# Fitting a helical minibinder to a Sinobacterium protein

The surface we set out to examine was a patch of loops and neighbouring strands on a putative secreted protein from Sinobacterium. It offered exposed hydrophobic side chains, among them a proline, a methionine, a phenylalanine and two leucines, mixed with serines and acidic groups.

The target sequence, possibly a single domain of that protein, was: MKMLTTVASAAFSLTMFAATPAFADFIDLTGHGSLNNSTSNHTLFSNDGTAINISAGSSNIGTSNLEGFGVKTSGGNLSGIQNNETLSFSFGNNVNVTGISFRQWEGPDKATLNSTFGSLTLNDDSCMFCSGQDFDLSLDGISSFNITGASSLSVFYVSGISFENAELPLPASAWLFGSALLGLAAARKKKS

The 63-residue binder began as: SEILYLLTAFQYYSNKVRKYRDEGDEDMFVLYTAKKNNARDAAIAAMRANGLDDLADYFARIA

Here is the predicted structure of the unmutated complex.
């Protein structure tokens, strides 16, 4: 009978871990068309409160409401990432980057992703006539990466980044409430 | 081949340029015009790299 009690406790613990799906996070980079050609960097916040700074270095950021973030080409009308243009992403903490989404990405488009893990070529010729592309990534424990246009045919936008926080970012009210509960539990424990 | 791939891209982007011109979508027209011109220039370069300079000169005039 003791083994049945142990199995029930393990099942309860596994259920508790399954109730923390907030590890996955996403930032949608569309809807920021008003930033076009106005600043070299900008900070956005994910739904779970992770800060992300986006920088075009010495260039201004290009933006489109429908497409996302790129680089404003000097002396031109384009706001997407072209060949040899770089857009950098910096997180407020270490994260696991699990995916990146591009818009206006067709078969001829190519990018280089640079991180502490080195350079990764992003290229998929399988859909010449698609106007978007998603790549799965496994960039664990990084705080930054950049995207550089890697073909003379590259003209595209970064529209989203999928990532996981290494630690659960809880809202301030949850920490205050949780701390009060732990304090109350500790006070009751001393009475026994 | 690379030349055929690039000419296919050029045709696709040219069709997009016409579509967005007809729709009055200036942002997409500008974007796909750039994509079309990039594909044209790459096709010309690929033609020259393969010793097809007369074809490249002809394509540069008409595209």
């Amino acid at each position: 009978m003791k083994m049945l009690t142990t199995v029930a406790s393990a099942a309860f613990s596994l259920t508790m871990f399954a109730a923390t799906p907030a590890f996955a996070d996403f930032i949608d980079l569309t809807g920021h068309g008003s930033l076009n050609n106005s600043t070299s960097n900008h900070t956005l916040f994910s739904n779970d409160g992770t800060a992300i700074n986006i920088s075009a270095g010495s260039s201004n950021i290009g933006t489109s409401n429908l497409e996302g973030f790129g680089v404003k080409t000097s002396g031109g009308n384009l706001s997407g990432i072209q060949n040899n243009e770089t857009l950098s992403f910096s997180f407020g903490n270490n994260v696991n980057v699990t995916g990146i989404s591009f818009r206006q990405w067709e078969g001829p488009d190519k990018a280089t992703l640079n991180s502490t893990f080195g350079s990764l070529t992003l290229n998929d010729d399988s859909c010449m006539f698609c106007s978007g592309q998603d790549f799965d990534l496994s960039l664990d424990g990084i705080s930054s990466f950049n995207i550089t246009g890697a073909s003379s045919l590259s003209v595209f936008y970064v529209s989203g980044i999928s990532f996981e926080n290494a630690e659960l970012p809880l809202p301030a009210s949850a920490w205050l409430f949780g701390s009060a509960l732990l304090g109350l539990a500790a006070a009751r424990k001393k009475k026994s | 081949s690379e030349i055929l791939y690039l000419l296919t891209a050029f045709q696709y982007y040219s069709n997009k340029v016409r579509k967005y011109r007809d729709e009055g979508d200036e942002d997409m027209f500008v974007l796909y015009t750039a994509k079309k011109n990039n594909a044209r220039d790459a096709a010309i370069a690929a033609m020259r790299a393969n010793g097809l300079d007369d074809l490249a000169d002809y394509f540069a005039r008409i595209a």

Nothing here was tested at the bench: the structures and all effects on binding were a model's predictions.

Two binder helices covered the patch. Helix 1 lay mainly against the target's P108, M128 and F129. Helix 2 crossed the target's L78, Q104, L153 and V155, and its K35 formed salt bridges with target E106 and D109. Each step made two swaps in the parent sequence, meaning the best design up to that point.

## Along the two contact helices

The first step was Q11I with D27E, at two binder positions that had no lasting contact with the target. The pair was expected to help, and it became the parent sequence. I11 still made no steady contact, but E27 formed a hydrogen bond to target S64. Glutamate is one methylene longer than aspartate, which probably supplied the reach.

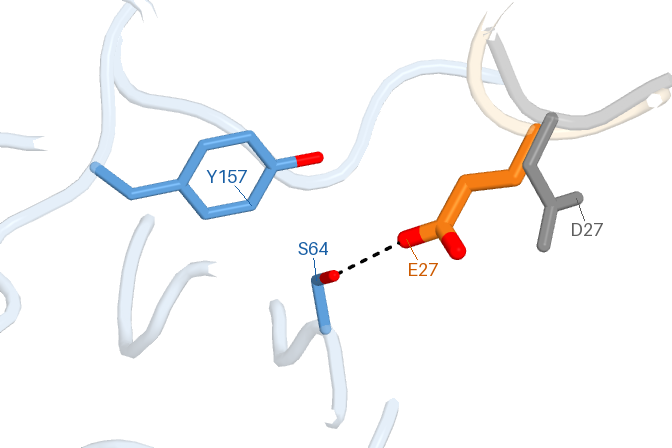
D27E beside target S64 and Y157, with the old side chain gray, the new one orange and target residues blue. In every panel, a dashed line is a polar contact in that particular model; the discussion ignores those that don't recur across predictions.

Next came A9L and E27K. The alanine had only grazed target P108 and M128, while the glutamate held the bond to S64. These swaps were expected to hurt badly, and both were dropped. L9 did rest on P108 and M128, but K27 lost the target, binder Y5 lost its hydrogen bond to the backbone of target G107, and both Y5 and binder Y13 came off P108. The leucine's gains apparently could not cover those losses.

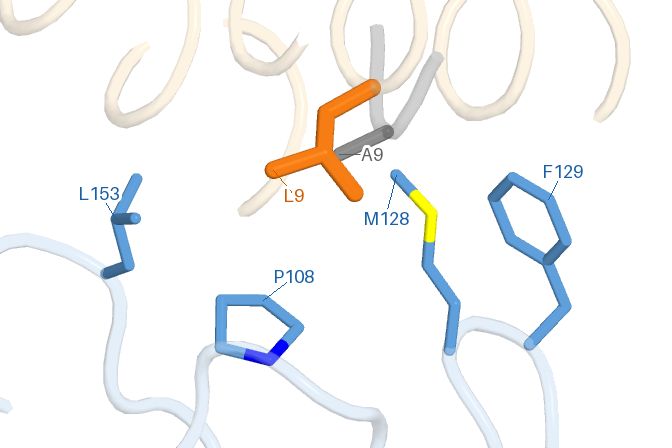
A9L among target P108, M128, F129 and L153.

The third step paired Y12F with A39V. Binder Y12 had leaned on target F129 and hydrogen-bonded to its backbone, and A39 had just reached target L153. Together they were expected to help, so the parent sequence took both. F12 gave up the hydrogen bond but lay against target E106 as well as F129, V39 met P108 and L153, and binder Y13 gained a hydrogen bond to E106. Closer packing may have outweighed the missing hydroxyl, though neither swap was tried alone.

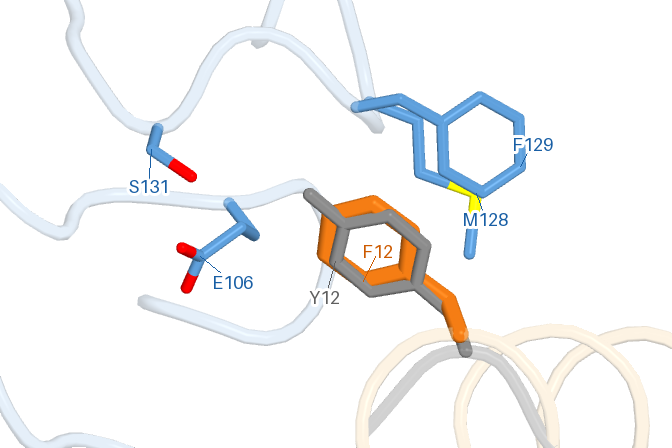
Y12F with target E106, M128, F129 and S131.

Then came E27D and N38H on helix 2. E27 had bonded to target S64, while N38 bonded to the backbone of target S152 and lay against L153. This combination was expected to hurt a great deal and was discarded. The histidine preserved both of the asparagine's contacts, whereas D27 fell short of S64. That suggested length mattered at position 27, although the bulkier histidine may have carried its own cost.

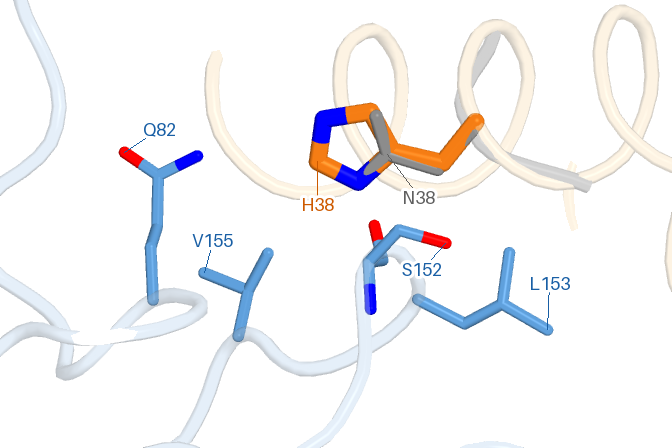
N38H near target Q82, S152, L153 and V155.

## Around the target's P108 and F129

Y5R and L6Q altered the beginning of helix 1, where Y5 covered target P108 and M128 and bonded to G107, and L6 brushed L153. Expected to hurt severely, the pair was left behind. R5 made a salt bridge to target D125 in place of the tyrosine's contacts, Q6 held nothing steadily, and binder N38 lost its bond to S152. An exposed charge pair was probably poor payment for a ring that both packed and hydrogen-bonded.

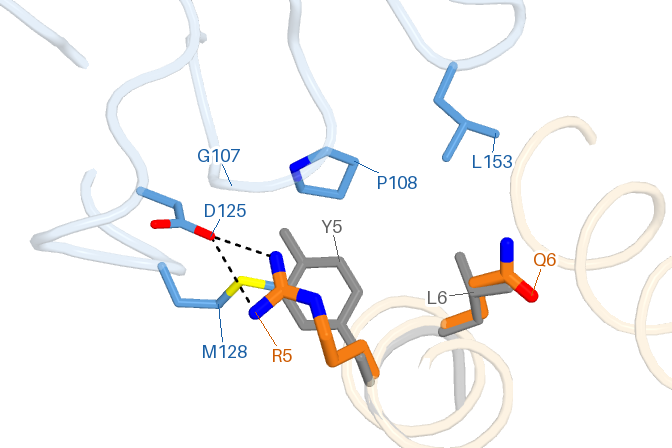
Y5R and L6Q with target G107, P108, D125, M128 and L153.

The sixth step combined A9F with V30E. A9 had scarcely reached target P108 and M128, and V30 had rested on target N77 and L78. The swaps were expected to help, and both entered the parent sequence. F9 spread across P108, M128 and F129, while E30 kept only a light touch on its loop. A broad ring suits such a hydrophobic patch, making F9 the likelier contributor, but its effect was not isolated.

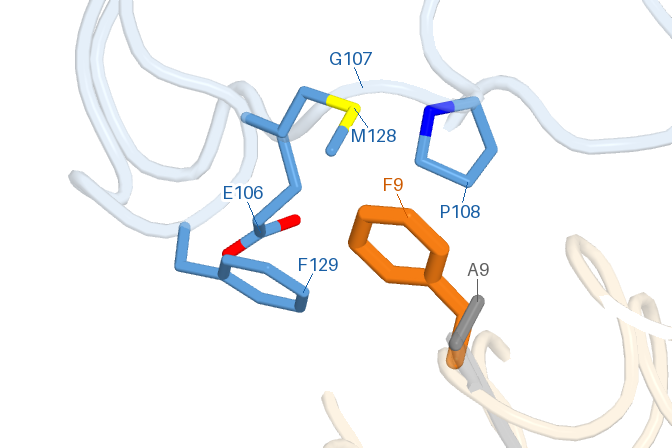
A9F with target E106, G107, P108, M128 and F129.

Y5V and L6R followed, replacing the tyrosine at target G107, P108 and M128 and the leucine at the edge of L153. This step was expected to hurt, and the parent sequence stood. Neither new residue held the target, although binder F9 picked up G107. Valine, short and without a hydroxyl, presumably could do neither of the tyrosine's jobs.

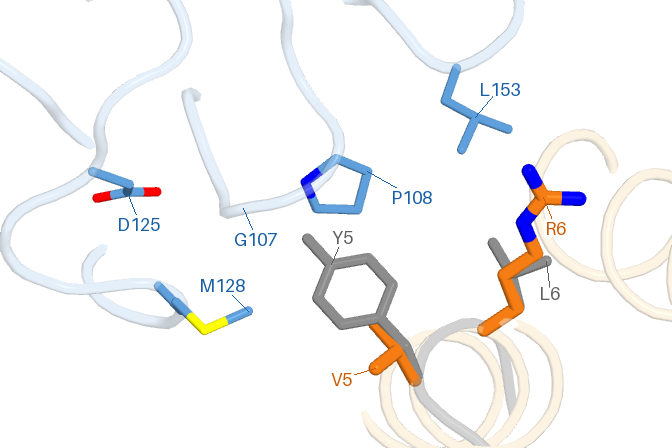
Y5V and L6R with target G107, P108, D125, M128 and L153.

With F12W and V39F, two side chains grew. F12 had touched target E106 and F129, and V39 by then touched only L153. The result was expected to hurt sharply and was set aside. W12 kept F129 alone, and F39 reached both P108 and L153. Elsewhere, binder Y5 lost its bond to target G107, binder Y13 left P108, and binder M28 left Q104. The larger rings may have pushed the helices out of their seat.

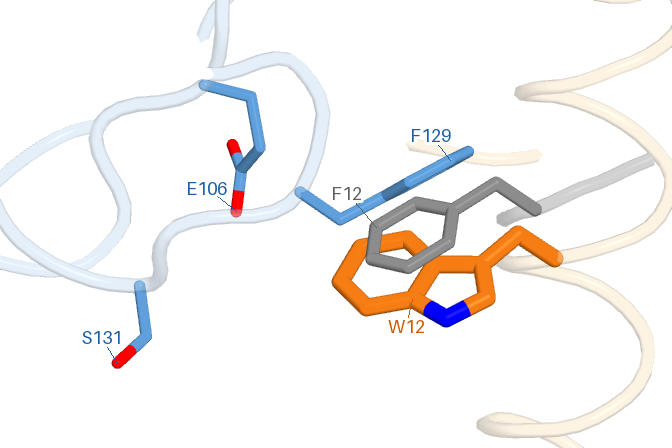
F12W beside target E106, F129 and S131.

## Binder position 9 and the face of helix 2

Step nine brought F9L and N38Y. F9 had spanned target P108, M128 and F129, while N38 engaged S152 and L153. The pair was expected to hurt heavily and went no further. The binder could not be placed reliably on the target, so there were no contacts to explain why.

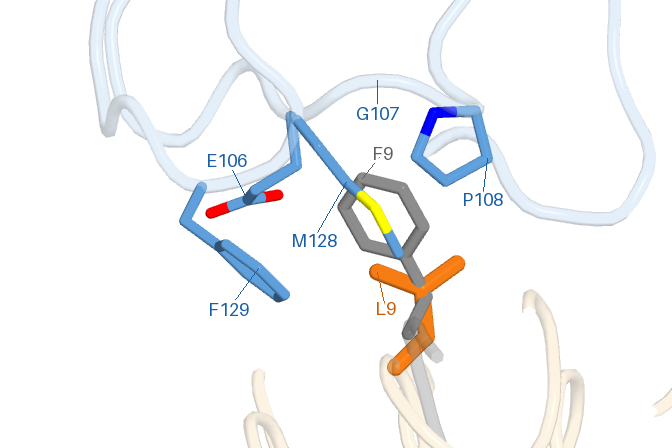
F9L with target E106, G107, P108, M128 and F129.

F9L then appeared with N38D, again replacing the ring on the hydrophobic patch and the amide at target S152 and L153. Here too the swaps were expected to hurt greatly, and neither was kept. L9 reached the same target residues as the phenylalanine, but D38 lost the backbone bond, plausibly because aspartate lacks asparagine's hydrogen-bond donor. Binder Y5 also lost its bond to G107, while binder F12 and Y13 slipped off target E106 and P108, respectively. Either swap could have caused that wider loosening.

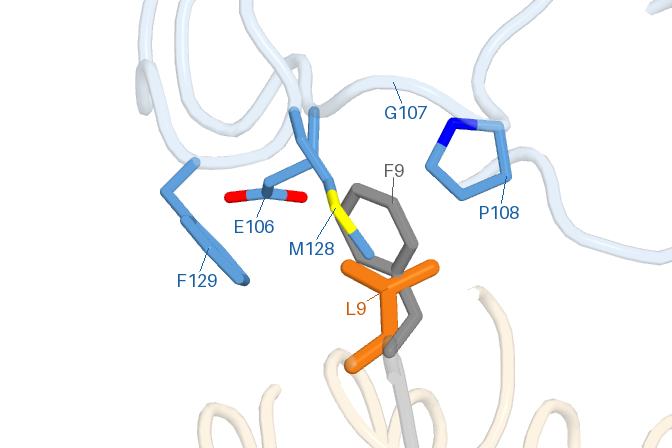
F9L shown against target E106, G107, P108, M128 and F129.

The next swaps were F9E and L31E. The ring had covered target P108, M128 and F129, and the leucine had nestled against Q104, V155 and Y157. This change was expected to hurt a lot, leaving the parent sequence in place. No trustworthy bound arrangement emerged. Burying carboxylates against largely nonpolar surfaces is costly, which offered a plausible reason.

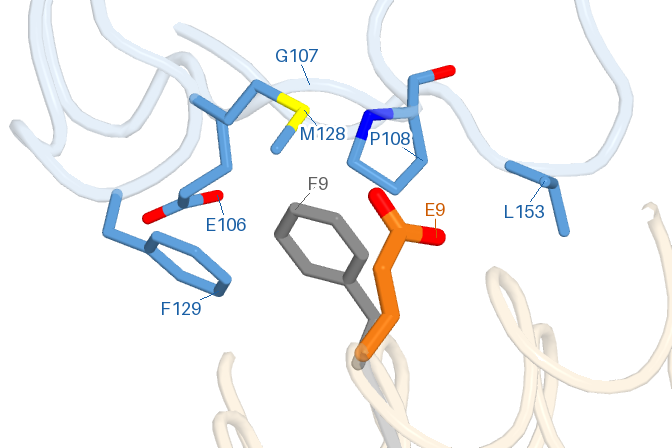
F9E laid onto the parent sequence's pose, near target P108, M128, F129 and L153.

## The periphery and the start of helix 2

L4E on helix 1 and D54E on helix 3 changed residues with no stable hold on the target. They were expected to make little difference and were not adopted. Neither glutamate found a partner on the target, consistent with both positions lying outside the interface.

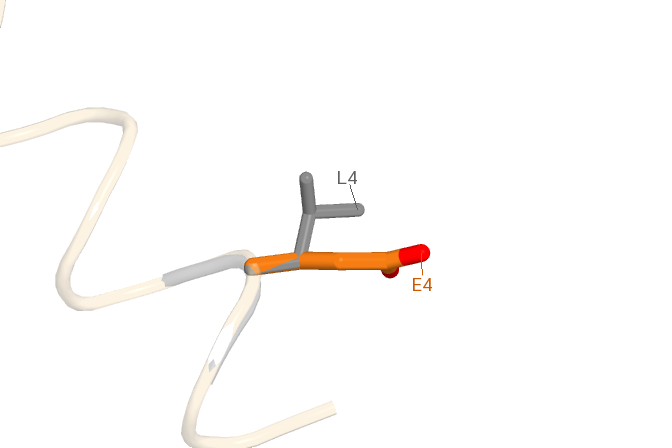
L4E, with no target residue close enough to be drawn.

E27I and L31Q replaced the binder's link to target S64 and the leucine against Q104, V155 and Y157. These were expected to hurt, so the parent sequence stayed. I27 merely skimmed target N36, S79 and Y157. Q31 touched L78, Q104 and Y157 and bonded to the S79 backbone, but it left V155, and binder Y32 lost its bond to Q104. The new polar contact seemingly did not repay what was lost.

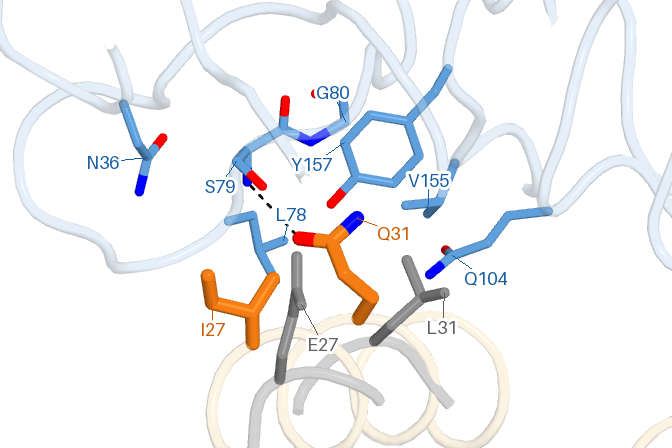
L31Q and E27I among target N36, L78, S79, Q104, V155 and Y157.

## The loops bearing target E106 and L153

In step fourteen, the swaps were Y13N and E27N. Y13 had lain on target E106 and P108, with a hydrogen bond to E106, and E27 had bonded to S64. The two asparagines were expected to hurt considerably and were rejected. Neither kept a steady contact. Asparagine can form hydrogen bonds, but it was probably too short at both positions.

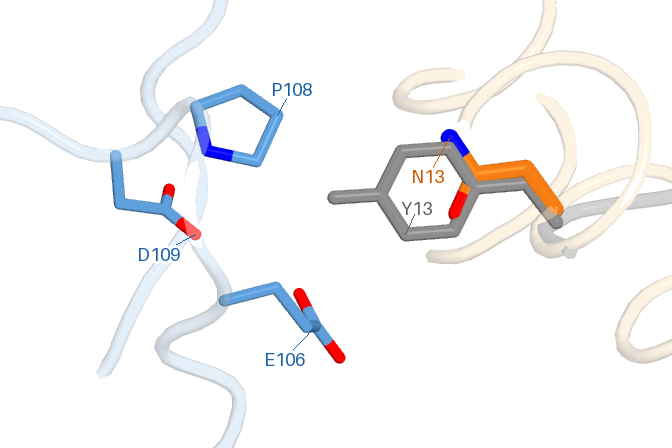
Y13N beside target E106, P108 and D109.

E30R came with V39L. The glutamate had lightly touched target N77 and L78, and the valine sat on L153. On balance they were expected neither to help nor to hurt, and the parent sequence was retained. R30 settled against N77, and L39 reached P108 as well as L153. The added contacts brought no evident gain, suggesting some latitude at these positions, unless opposing effects cancelled.

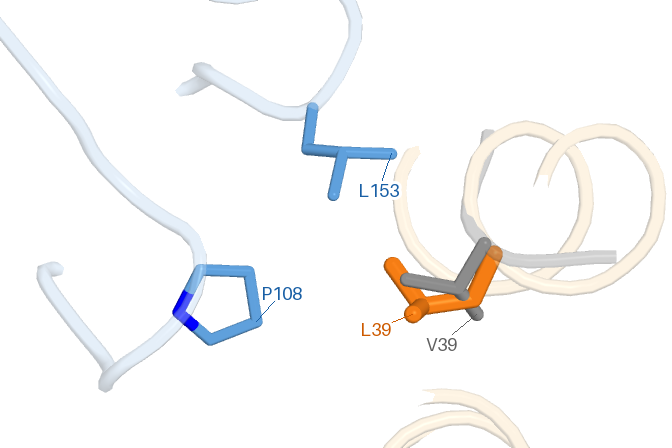
V39L with target P108 and L153.

F12Q and N38L exchanged the ring at target E106 and F129 and the amide at S152 and L153. That exchange was expected to hurt and was not carried forward. Q12 kept only F129, and L38, whose side chain cannot hydrogen-bond, kept only L153. Binder K16 gained a bond to target S131, but binder Y13 left P108. The lost packing and backbone bond probably mattered more.

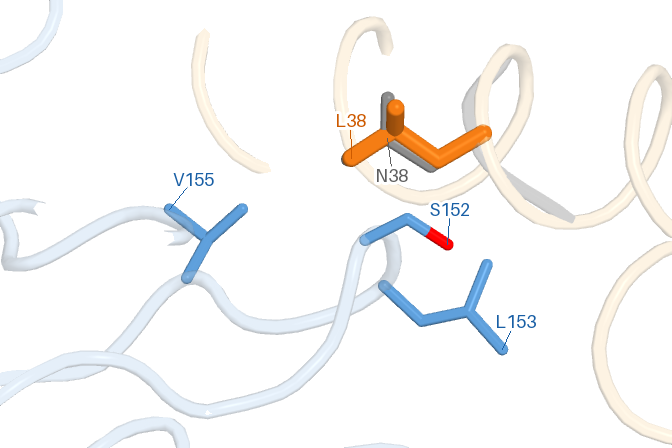
N38L with target S152, L153 and V155.

Another step joined F12I to A42H, where F12 had rested on target E106 and F129 and A42 had hardly met L153. It was expected to hurt substantially and was also dropped. H42 lay against target S152 and L153 and bonded to S152, binder K16 bonded to S131, and binder Y32 moved against E106. Yet I12 touched only F129. Losing the ring beside E106 may have contributed, but the contacts did not explain so large a penalty.

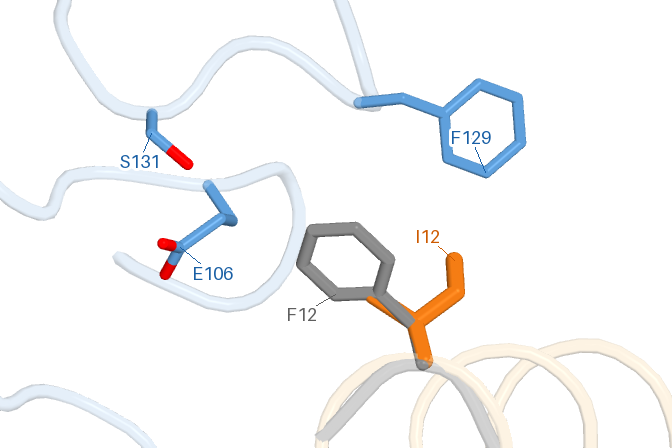
F12I beside target E106, F129 and S131.

## The interface as a whole

The best design was the parent sequence from step six, carrying Q11I, D27E, Y12F, A39V, A9F and V30E. Together these swaps were expected to help greatly relative to the start, and the interface was predicted with confidence.

Its sequence was: SEILYLLTFFIFYSNKVRKYRDEGDEEMFELYTAKKNNVRDAAIAAMRANGLDDLADYFARIA

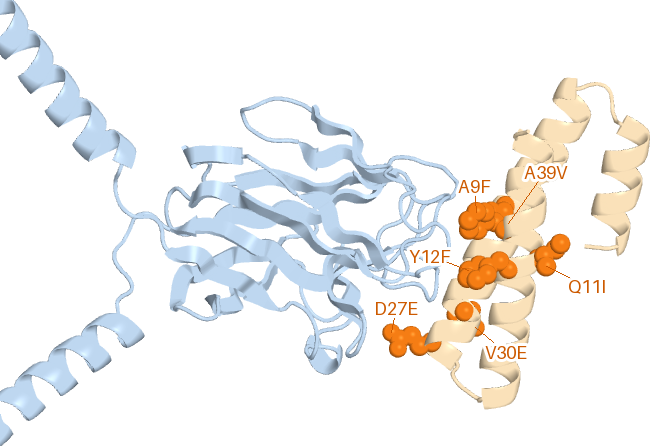
The final complex, with the target pale blue, the binder pale orange and side chains that differ from the start as orange spheres.

On helix 1, the predictions favored an aromatic face over the target's E106, P108, M128 and F129. That meant tyrosines at binder positions 5 and 13, hydrogen-bonded to target G107 and E106, and phenylalanines at 9 and 12. Of the residues tried at 12, only phenylalanine lay against both E106 and F129.

On helix 2, they favored glutamate at 27 to reach target S64, leucine at 31 against V155 and Y157, asparagine at 38 for the S152 backbone, and a modest aliphatic side chain at 39 on L153. Binder Y32 and K35 supplied a polar network with target Q104, E106, D109 and S131, although neither was ever varied.

Because the swaps came in pairs, each preference remained an inference. Within that limit, the predictions argued against shortening 13 or 27, replacing the rings at 5, 9 or 12, enlarging 12 and 39 together, or placing acids at both 9 and 31. They favored new contacts that left the neighbouring side chains seated on the target.